User: The target is phosphoribosylpyrophosphate synthetase from Bacteroidota, possibly a single domain of it.
Target sequence: MKNYNSLNDALKDLRQRGYTANFKTQKVCLYCGDLDMRLDPQDFNVDESYRFPENINGVSCLLLAITSSGGLKGTLLDDYNTGPANINEAMMEKLNAHIQHAISG
Starting nanobody, numbered sequentially: QVQLVESGGGLVQAGGSLRLSCAASGRTSNILTTAWFRQAPGKEREFVAAVNFKGSTDYADSVKGRFTISRDNAKNTVFLQMNSLKPEDTAVYYCAASDLVVEDLRDDDFDYWGQGTQVTVSS

Predicted starting complex, target first:
């Protein structure tokens, strides 16, 4: 894992390292809109996680670097204020350690 | 690619209101920042307002309190509500988008641009 000064620096570096897909959480999966592809919880791993605290514009977020079982690499950029009502138990179990790490770190 | 189309411009008397729309289409999942810029004849293009993917907003000092930027996530559309318009607000207004969280709000930080919509405020 690297030490980034800003969200944008992390995004630029991760994209240069091949994390070019953009994932969004859905209730039961990750979704890549550009490829119309869905990844069930067992089909992806979180390679890296980063938290960027609130800046002067009030932006804070969780950034995850993700690799699918098929080798697709991308990022998940999410508001870690998103609660468990937005994802199911399988997704929460896959992501919870990284959500908790980002909150405590 | 992302395409941006502005609408809602026109002629209005000073003190009036207009609402601009910026509709995004194409690969919109990458957009993290959307902004409005404007350019009056003979002047450099200047920042007006921005909204990021979390809903955080920023405004140029000259428009604070008069303009409101907002977004409709369901339709990939960003709005600029312009109230208490003045003749100095006369310009071509451009919608711009970036796949980064843009902090400096300079036009070279934005990758996608619309064609612009004319706003004319008469005295």
């Amino acid at each position: 894992m690297k030490n980034y000064n800003s969200l944008n620096d992390a995004l630029k570096d991760l994209r240069q390292r091949g994390y070019t897909a953009n994932f969004k959480t859905q209730k039961v999966c990750l979704y890549c809109g550009d490829l119309d592809m869905r990844l069930d919880p067992q089909d992806f791993n979180v390679d890296e996680s980063y938290r960027f605290p609130e800046n002067i514009n009030g932006v804070s977020c969780l950034l995850l670097a993700i690799t699918s079982s098929g080798g697709l690499k991308g990022t998940l950029l999410d508001d870690y204020n998103t609660g468990p009502a937005n994802i199911n138990e399988a997704m929460m179990e896959k992501l919870n350690a990284h959500i908790q790490h980002a909150i405590s770190g | 690619q992302v395409q941006l189309v502005e609408s809602g411009g026109g002629l209005v008397q000073a003190g009036g209101s207009l609402r601009l729309s910026c509709a995004a289409s194409g690969r919109t999942s990458n957009i993290l920042t959307t902004a409005w810029f404007r350019q009056a004849p003979g002047k450099e293009r200047e920042f007006v307002a921005a909204v990021n993917f979390k809903g955080s907003t920023d405004y140029a000092d000259s428009v604070k309190g008069r303009f409101t930027i907002s977004r409709d996530n369901a339709k990939n559309t960003v709005f600029l509500q312009m109230n208490s318009l003045k003749p100095e607000d006369t310009a071509v207004y451009y919608c711009a988008a970036s796949d980064l969280v843009v902090e400096d709000l300079r036009d070279d930080d934005f990758d996608y641009w619309g064609q612009g919509t004319q706003v004319t405020v008469s005295s």

Expert: All structures and outcomes here come from a prediction model, with no binding measured.

User: The binder's L100, in CDR3, rests against target N8, L11 and K12. What does L100W do?

Expert: It ranks lower than the starting design, which stays the current lead. No reliable binding mode emerges, perhaps because tryptophan is too bulky for this helical patch.

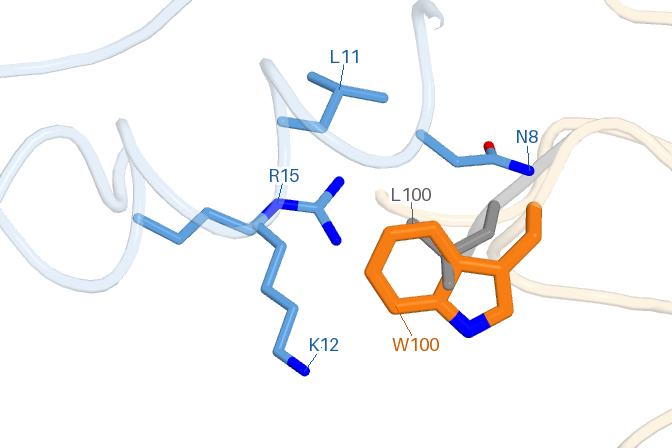
L100W near target N8, L11, K12 and R15, with the old side chain gray, the new one orange and target residues blue. The close-ups each come from a single predicted structure, whose polar contacts are dashed; the text counts only contacts that most of the models share.

User: In CDR1, S29 hydrogen-bonds to target D34, while T57 in CDR2 has no lasting contact. What about S29G with T57I?

Expert: The predicted effect is positive, making this the current lead. G29 bonds to D34 through its backbone, and binder F53 gains target L7. I57 makes no steady contact. Glycine may help the loop settle, but neither edit is tested alone.

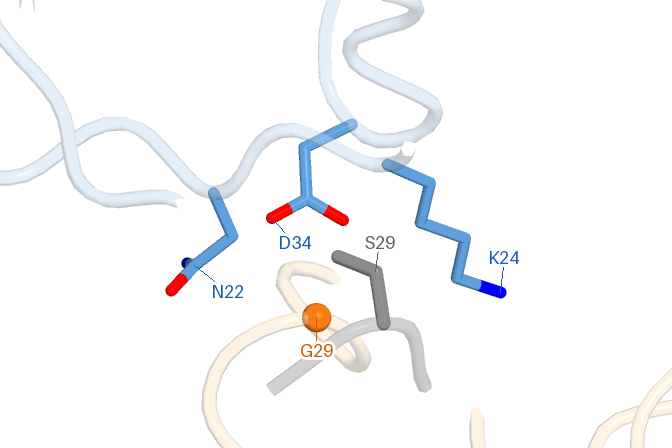
S29G beside target N22, K24 and D34.

User: K54, in CDR2, lies against target D79. How does K54Y fare?

Expert: It ranks level with the current lead and is not kept. Tyrosine packs on target C61 and binder R27 on D34, but the G29 bond and F53's contact with L7 disappear. Gains and losses may cancel.

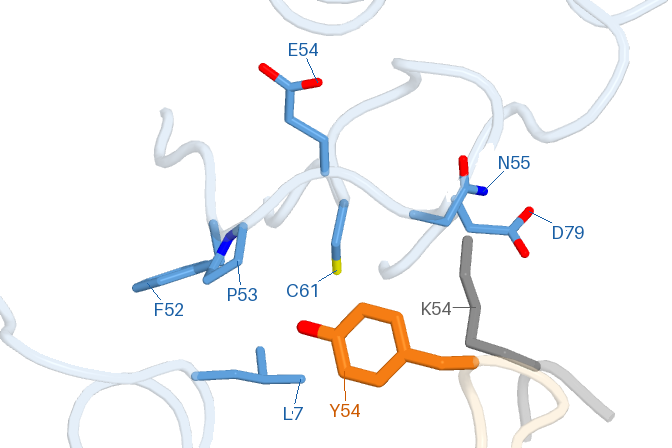
K54Y among target residues including N55, C61 and D79.

User: R27, in CDR1, hydrogen-bonds to the backbone of target T20. And R27T?

Expert: It is predicted to be harmless, with no gain, so R27 stays. Threonine only grazes target D34, and binder D99 stops packing on target R15. The T20 bond seems dispensable here.

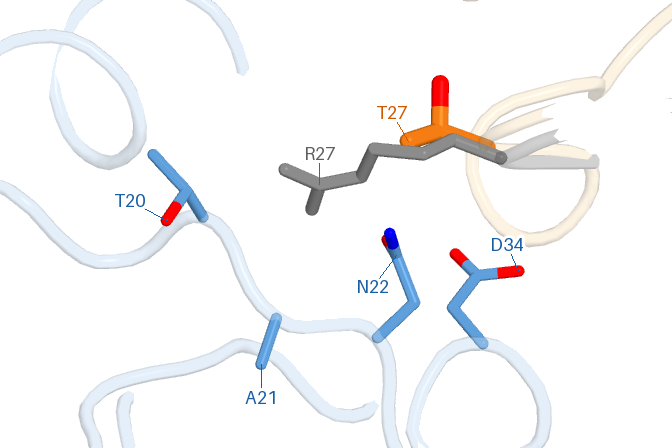
R27T near target T20, A21, N22 and D34.

User: F53 touches target L7, C61 and L77, D99 forms a salt bridge and backbone bond with target R15, and D107 has no steady partner. What of F53Y, D99V and D107E together?

Expert: This candidate scores below the current lead. Y53 keeps only L77, and V99 only the backbone bond. E107 remains unengaged, though binder V101 gains L7. Losing the charge pair or the hydrophobic packing could be responsible.

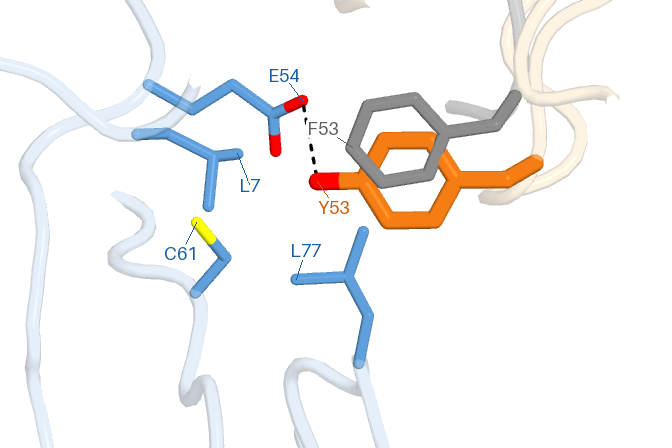
F53Y with target L7, E54, C61 and L77.

User: G29 bonds to target D34, F53 covers L7, C61 and L77, and K54 meets D79. What happens with G29K, F53H and K54E?

Expert: They are predicted to be very damaging, and the binder cannot be placed with confidence. Histidine may be too polar for that patch, and glutamate could repel D79, but the edits cannot be separated.

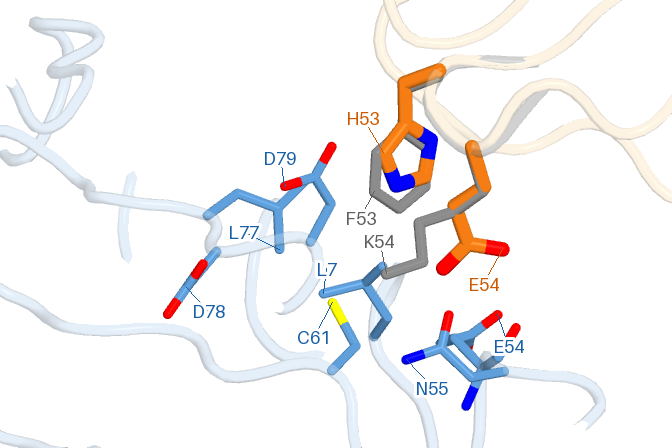
K54E and F53H overlaid on the earlier pose, near target L7, C61, L77 and D79.

User: L32, in CDR1, sits on target L77, and K54 on D79. How about L32Y with K54I?

Expert: The pair ranks lower. Y32 keeps L77, adds target L11 and hydrogen-bonds to N22, while I54 moves to V59. Binder F53 loses L7, but the contacts do not clearly explain the drop.

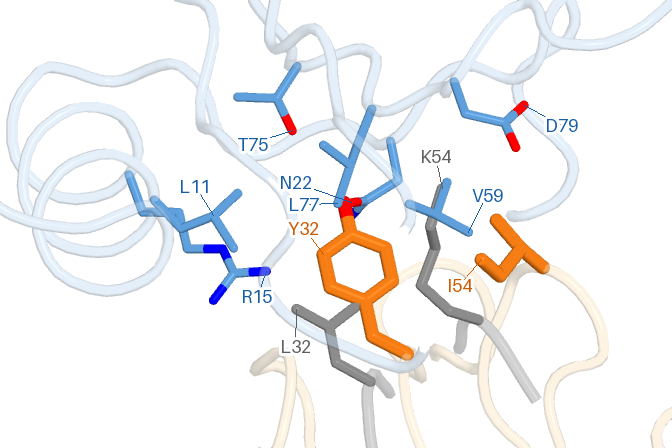
K54I and L32Y near target L11, N22, V59, L77 and D79.

User: G26, in CDR1, only brushes target D34. What does G26D do?

Expert: Its predicted effect is negative. Aspartate finds no steady partner. Binder N30 and L100 gain some packing, but the R27 and G29 hydrogen bonds go, as does D99's packing on target R15. A side chain here may reshape the loop.

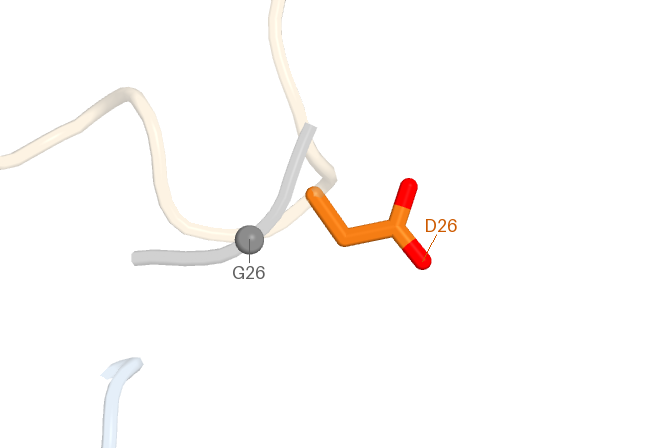
G26D, with the old binder overlaid on the new pose.

User: N30 hydrogen-bonds to target N22, N52 in CDR2 has no stable contact, and K54 touches D79. What about N30K, N52Y and K54H?

Expert: This candidate scores above the current lead and replaces it. Y52 and binder E103 pack on target I56, and binder S56 bonds to target N57. K30 and H54 make only glancing contacts, and F53 loses L7. A firmer hold on the I56 loop is a plausible reason, though no single edit can be credited.

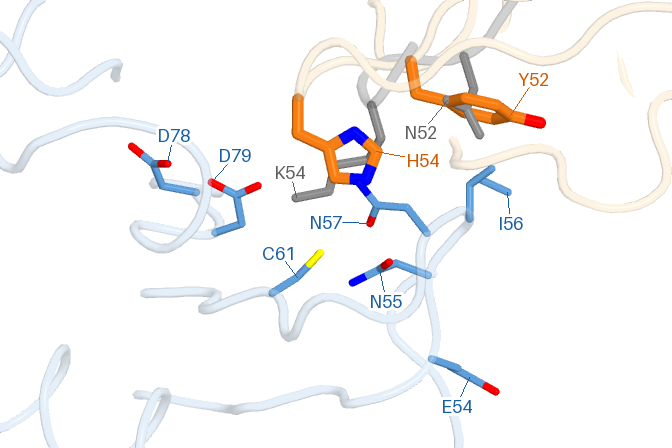
K54H and N52Y near target N55, I56, N57 and D79.

User: R27 now bonds to target T20 and forms a salt bridge with D34, T28 skims D34, and Y52 covers I56. And R27G, T28I and Y52A?

Expert: Together they rank far lower. I28 gains a backbone bond to D34, but G27 hardly reaches it. A52 loses I56, and the S56 bond and E103 packing vanish too. Since R27T is tolerated in an earlier design, losing the tyrosine is a likely contributor.

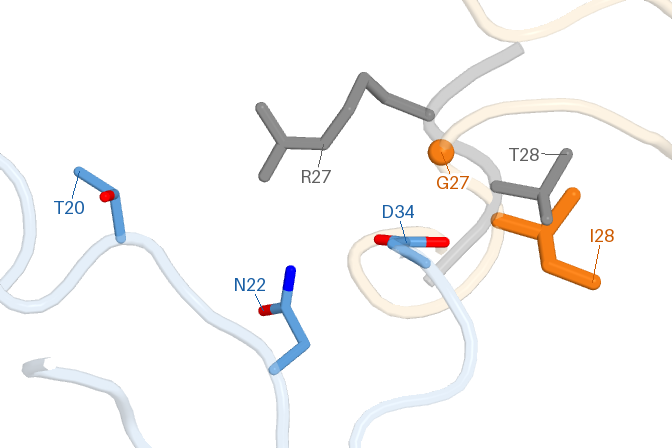
R27G and T28I near target T20, N22 and D34.

User: V101, in CDR3, makes a backbone hydrogen bond to target N8. How does V101I fare?

Expert: It is predicted to be tolerated, without advantage, so valine stays. Isoleucine preserves the bond and touches target L7, suggesting room for one more carbon.

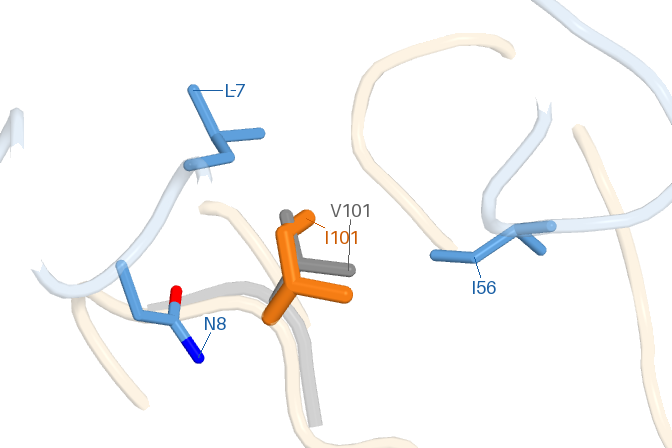
V101I beside target L7, N8 and I56.

User: F53, in CDR2, currently contacts target C61 and L77. What about F53W?

Expert: This edit is predicted to be helpful and gives the new current lead. Tryptophan keeps both contacts and reaches target D78. Its larger ring probably covers this largely hydrophobic strand surface more fully.

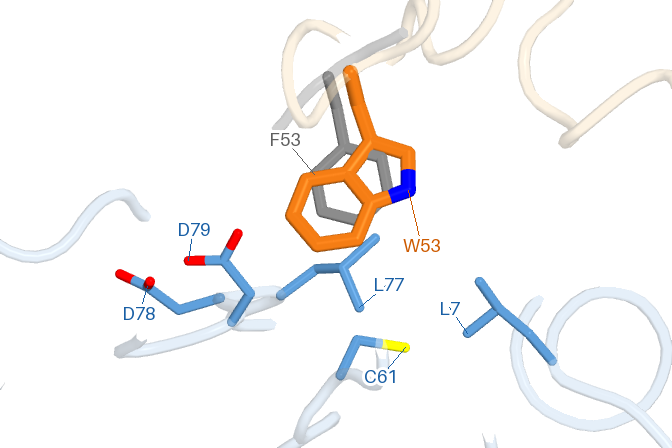
F53W with target L7, C61, L77, D78 and D79.

User: H54 now leans on target V59, and S56 packs against and bonds to target N57. What do H54R and S56G do?

Expert: The predicted effect is strongly negative. R54 forms a salt bridge with target E54 and touches Y80, while G56 has no steady contact and binder Y52 loses I56. The new contacts may draw CDR2 away from that loop.

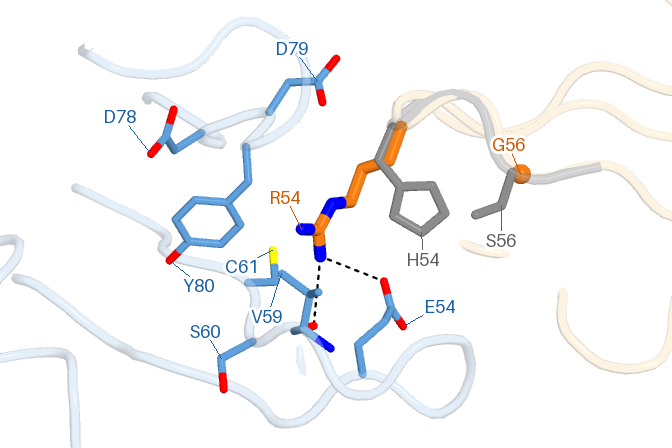
H54R and S56G near target E54, V59, D79 and Y80.

User: Y52 packs against target I56. And Y52F?

Expert: It scores far below the current lead, with no dependable placement. Only the hydroxyl is removed, so it appears to matter in this design, although the contacts do not show why.

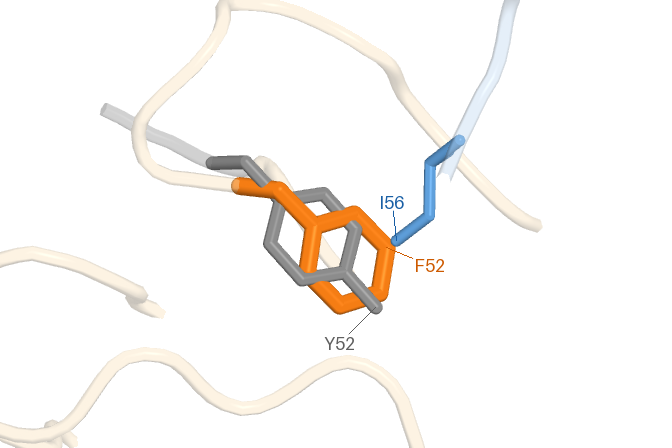
Y52F overlaid on the earlier pose beside target I56.

User: V101 has its backbone bond to target N8. What does V101Q do?

Expert: It is predicted to be highly harmful, leaving the pose uncertain. With valine and isoleucine both accepted, this spot near target L7 probably prefers a branched hydrophobic side chain to a polar amide.

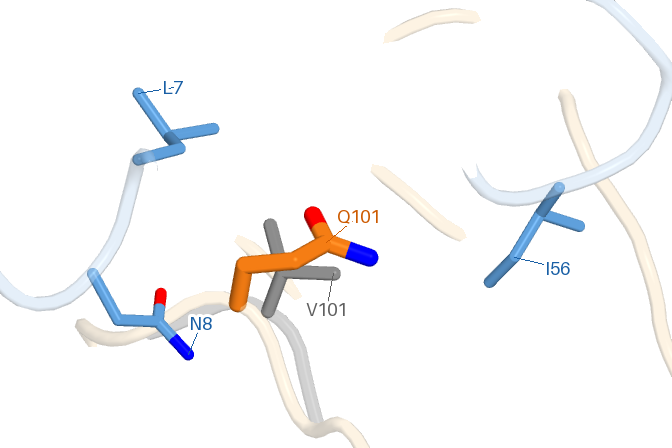
V101Q overlaid on the earlier pose near target L7, N8 and I56.

User: What about S56G alone, given serine's bond and packing with target N57?

Expert: The ranking is about unchanged, and serine stays. Glycine scarcely reaches N57, so that bond seems optional. This points to H54R, alone or in combination, as the cause of the earlier pair's large drop.

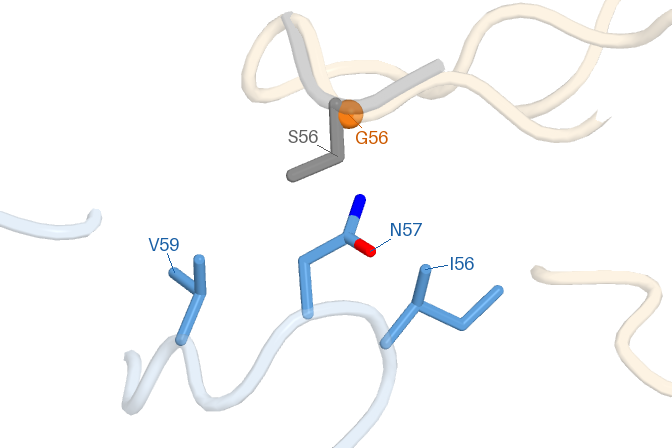
S56G near target I56, N57 and V59.

User: G26 makes only a faint contact with target D34. How does G26N fare?

Expert: It ranks much lower, and asparagine has no lasting contact. Since aspartate also scores below glycine, charge alone is an unlikely explanation. CDR1 may need glycine's backbone freedom.

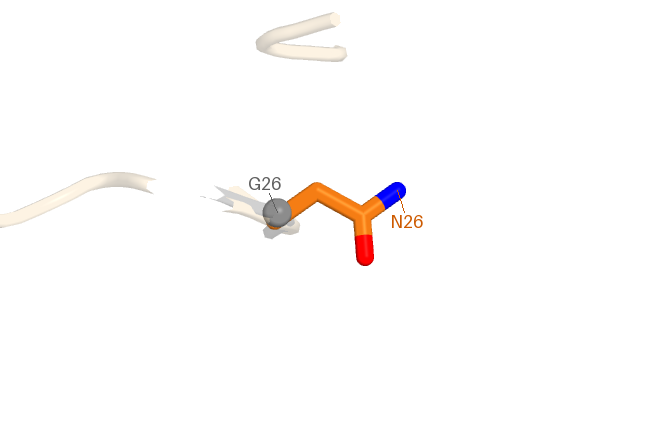
G26N, with no target residue close enough to draw.

User: Which design is best overall, and what does this target want?

Expert: The best carries S29G, N30K, N52Y, F53W, K54H and T57I. It ranks far higher than the start, with a confidently predicted interface.
Final sequence: QVQLVESGGGLVQAGGSLRLSCAASGRTGKILTTAWFRQAPGKEREFVAAVYWHGSIDYADSVKGRFTISRDNAKNTVFLQMNSLKPEDTAVYYCAASDLVVEDLRDDDFDYWGQGTQVTVSS

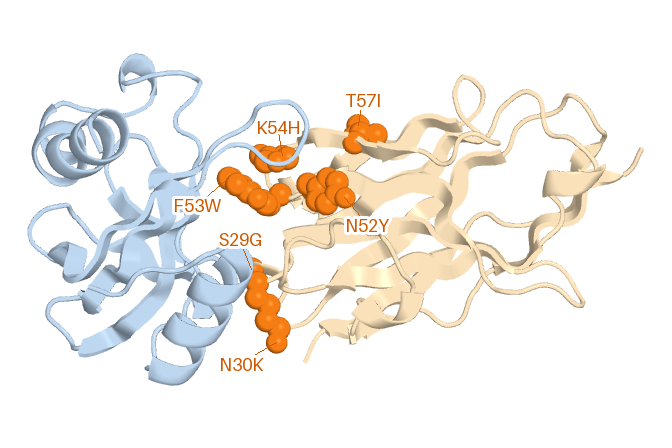
The final complex, with the target pale blue, the binder pale orange and changed side chains as orange spheres.

The predictions favor aromatic side chains in CDR2: tyrosine at 52 against target I56, and tryptophan at 53 across C61, L77 and D78, where binder L32 also meets L77. In CDR3, they favor leucine at 100 and valine or isoleucine at 101 along the helix bearing target N8. D99 pairs with target R15, though its contribution is not isolated. In CDR1, they favor glycine at 26, and the best design holds target D34 through the backbone at 28 and 29.

The side chains at binder positions 27 and 56 look more forgiving. The predictions argue against tryptophan at 100, glutamine at 101, phenylalanine at 52, aspartate or asparagine at 26, and probably arginine at 54.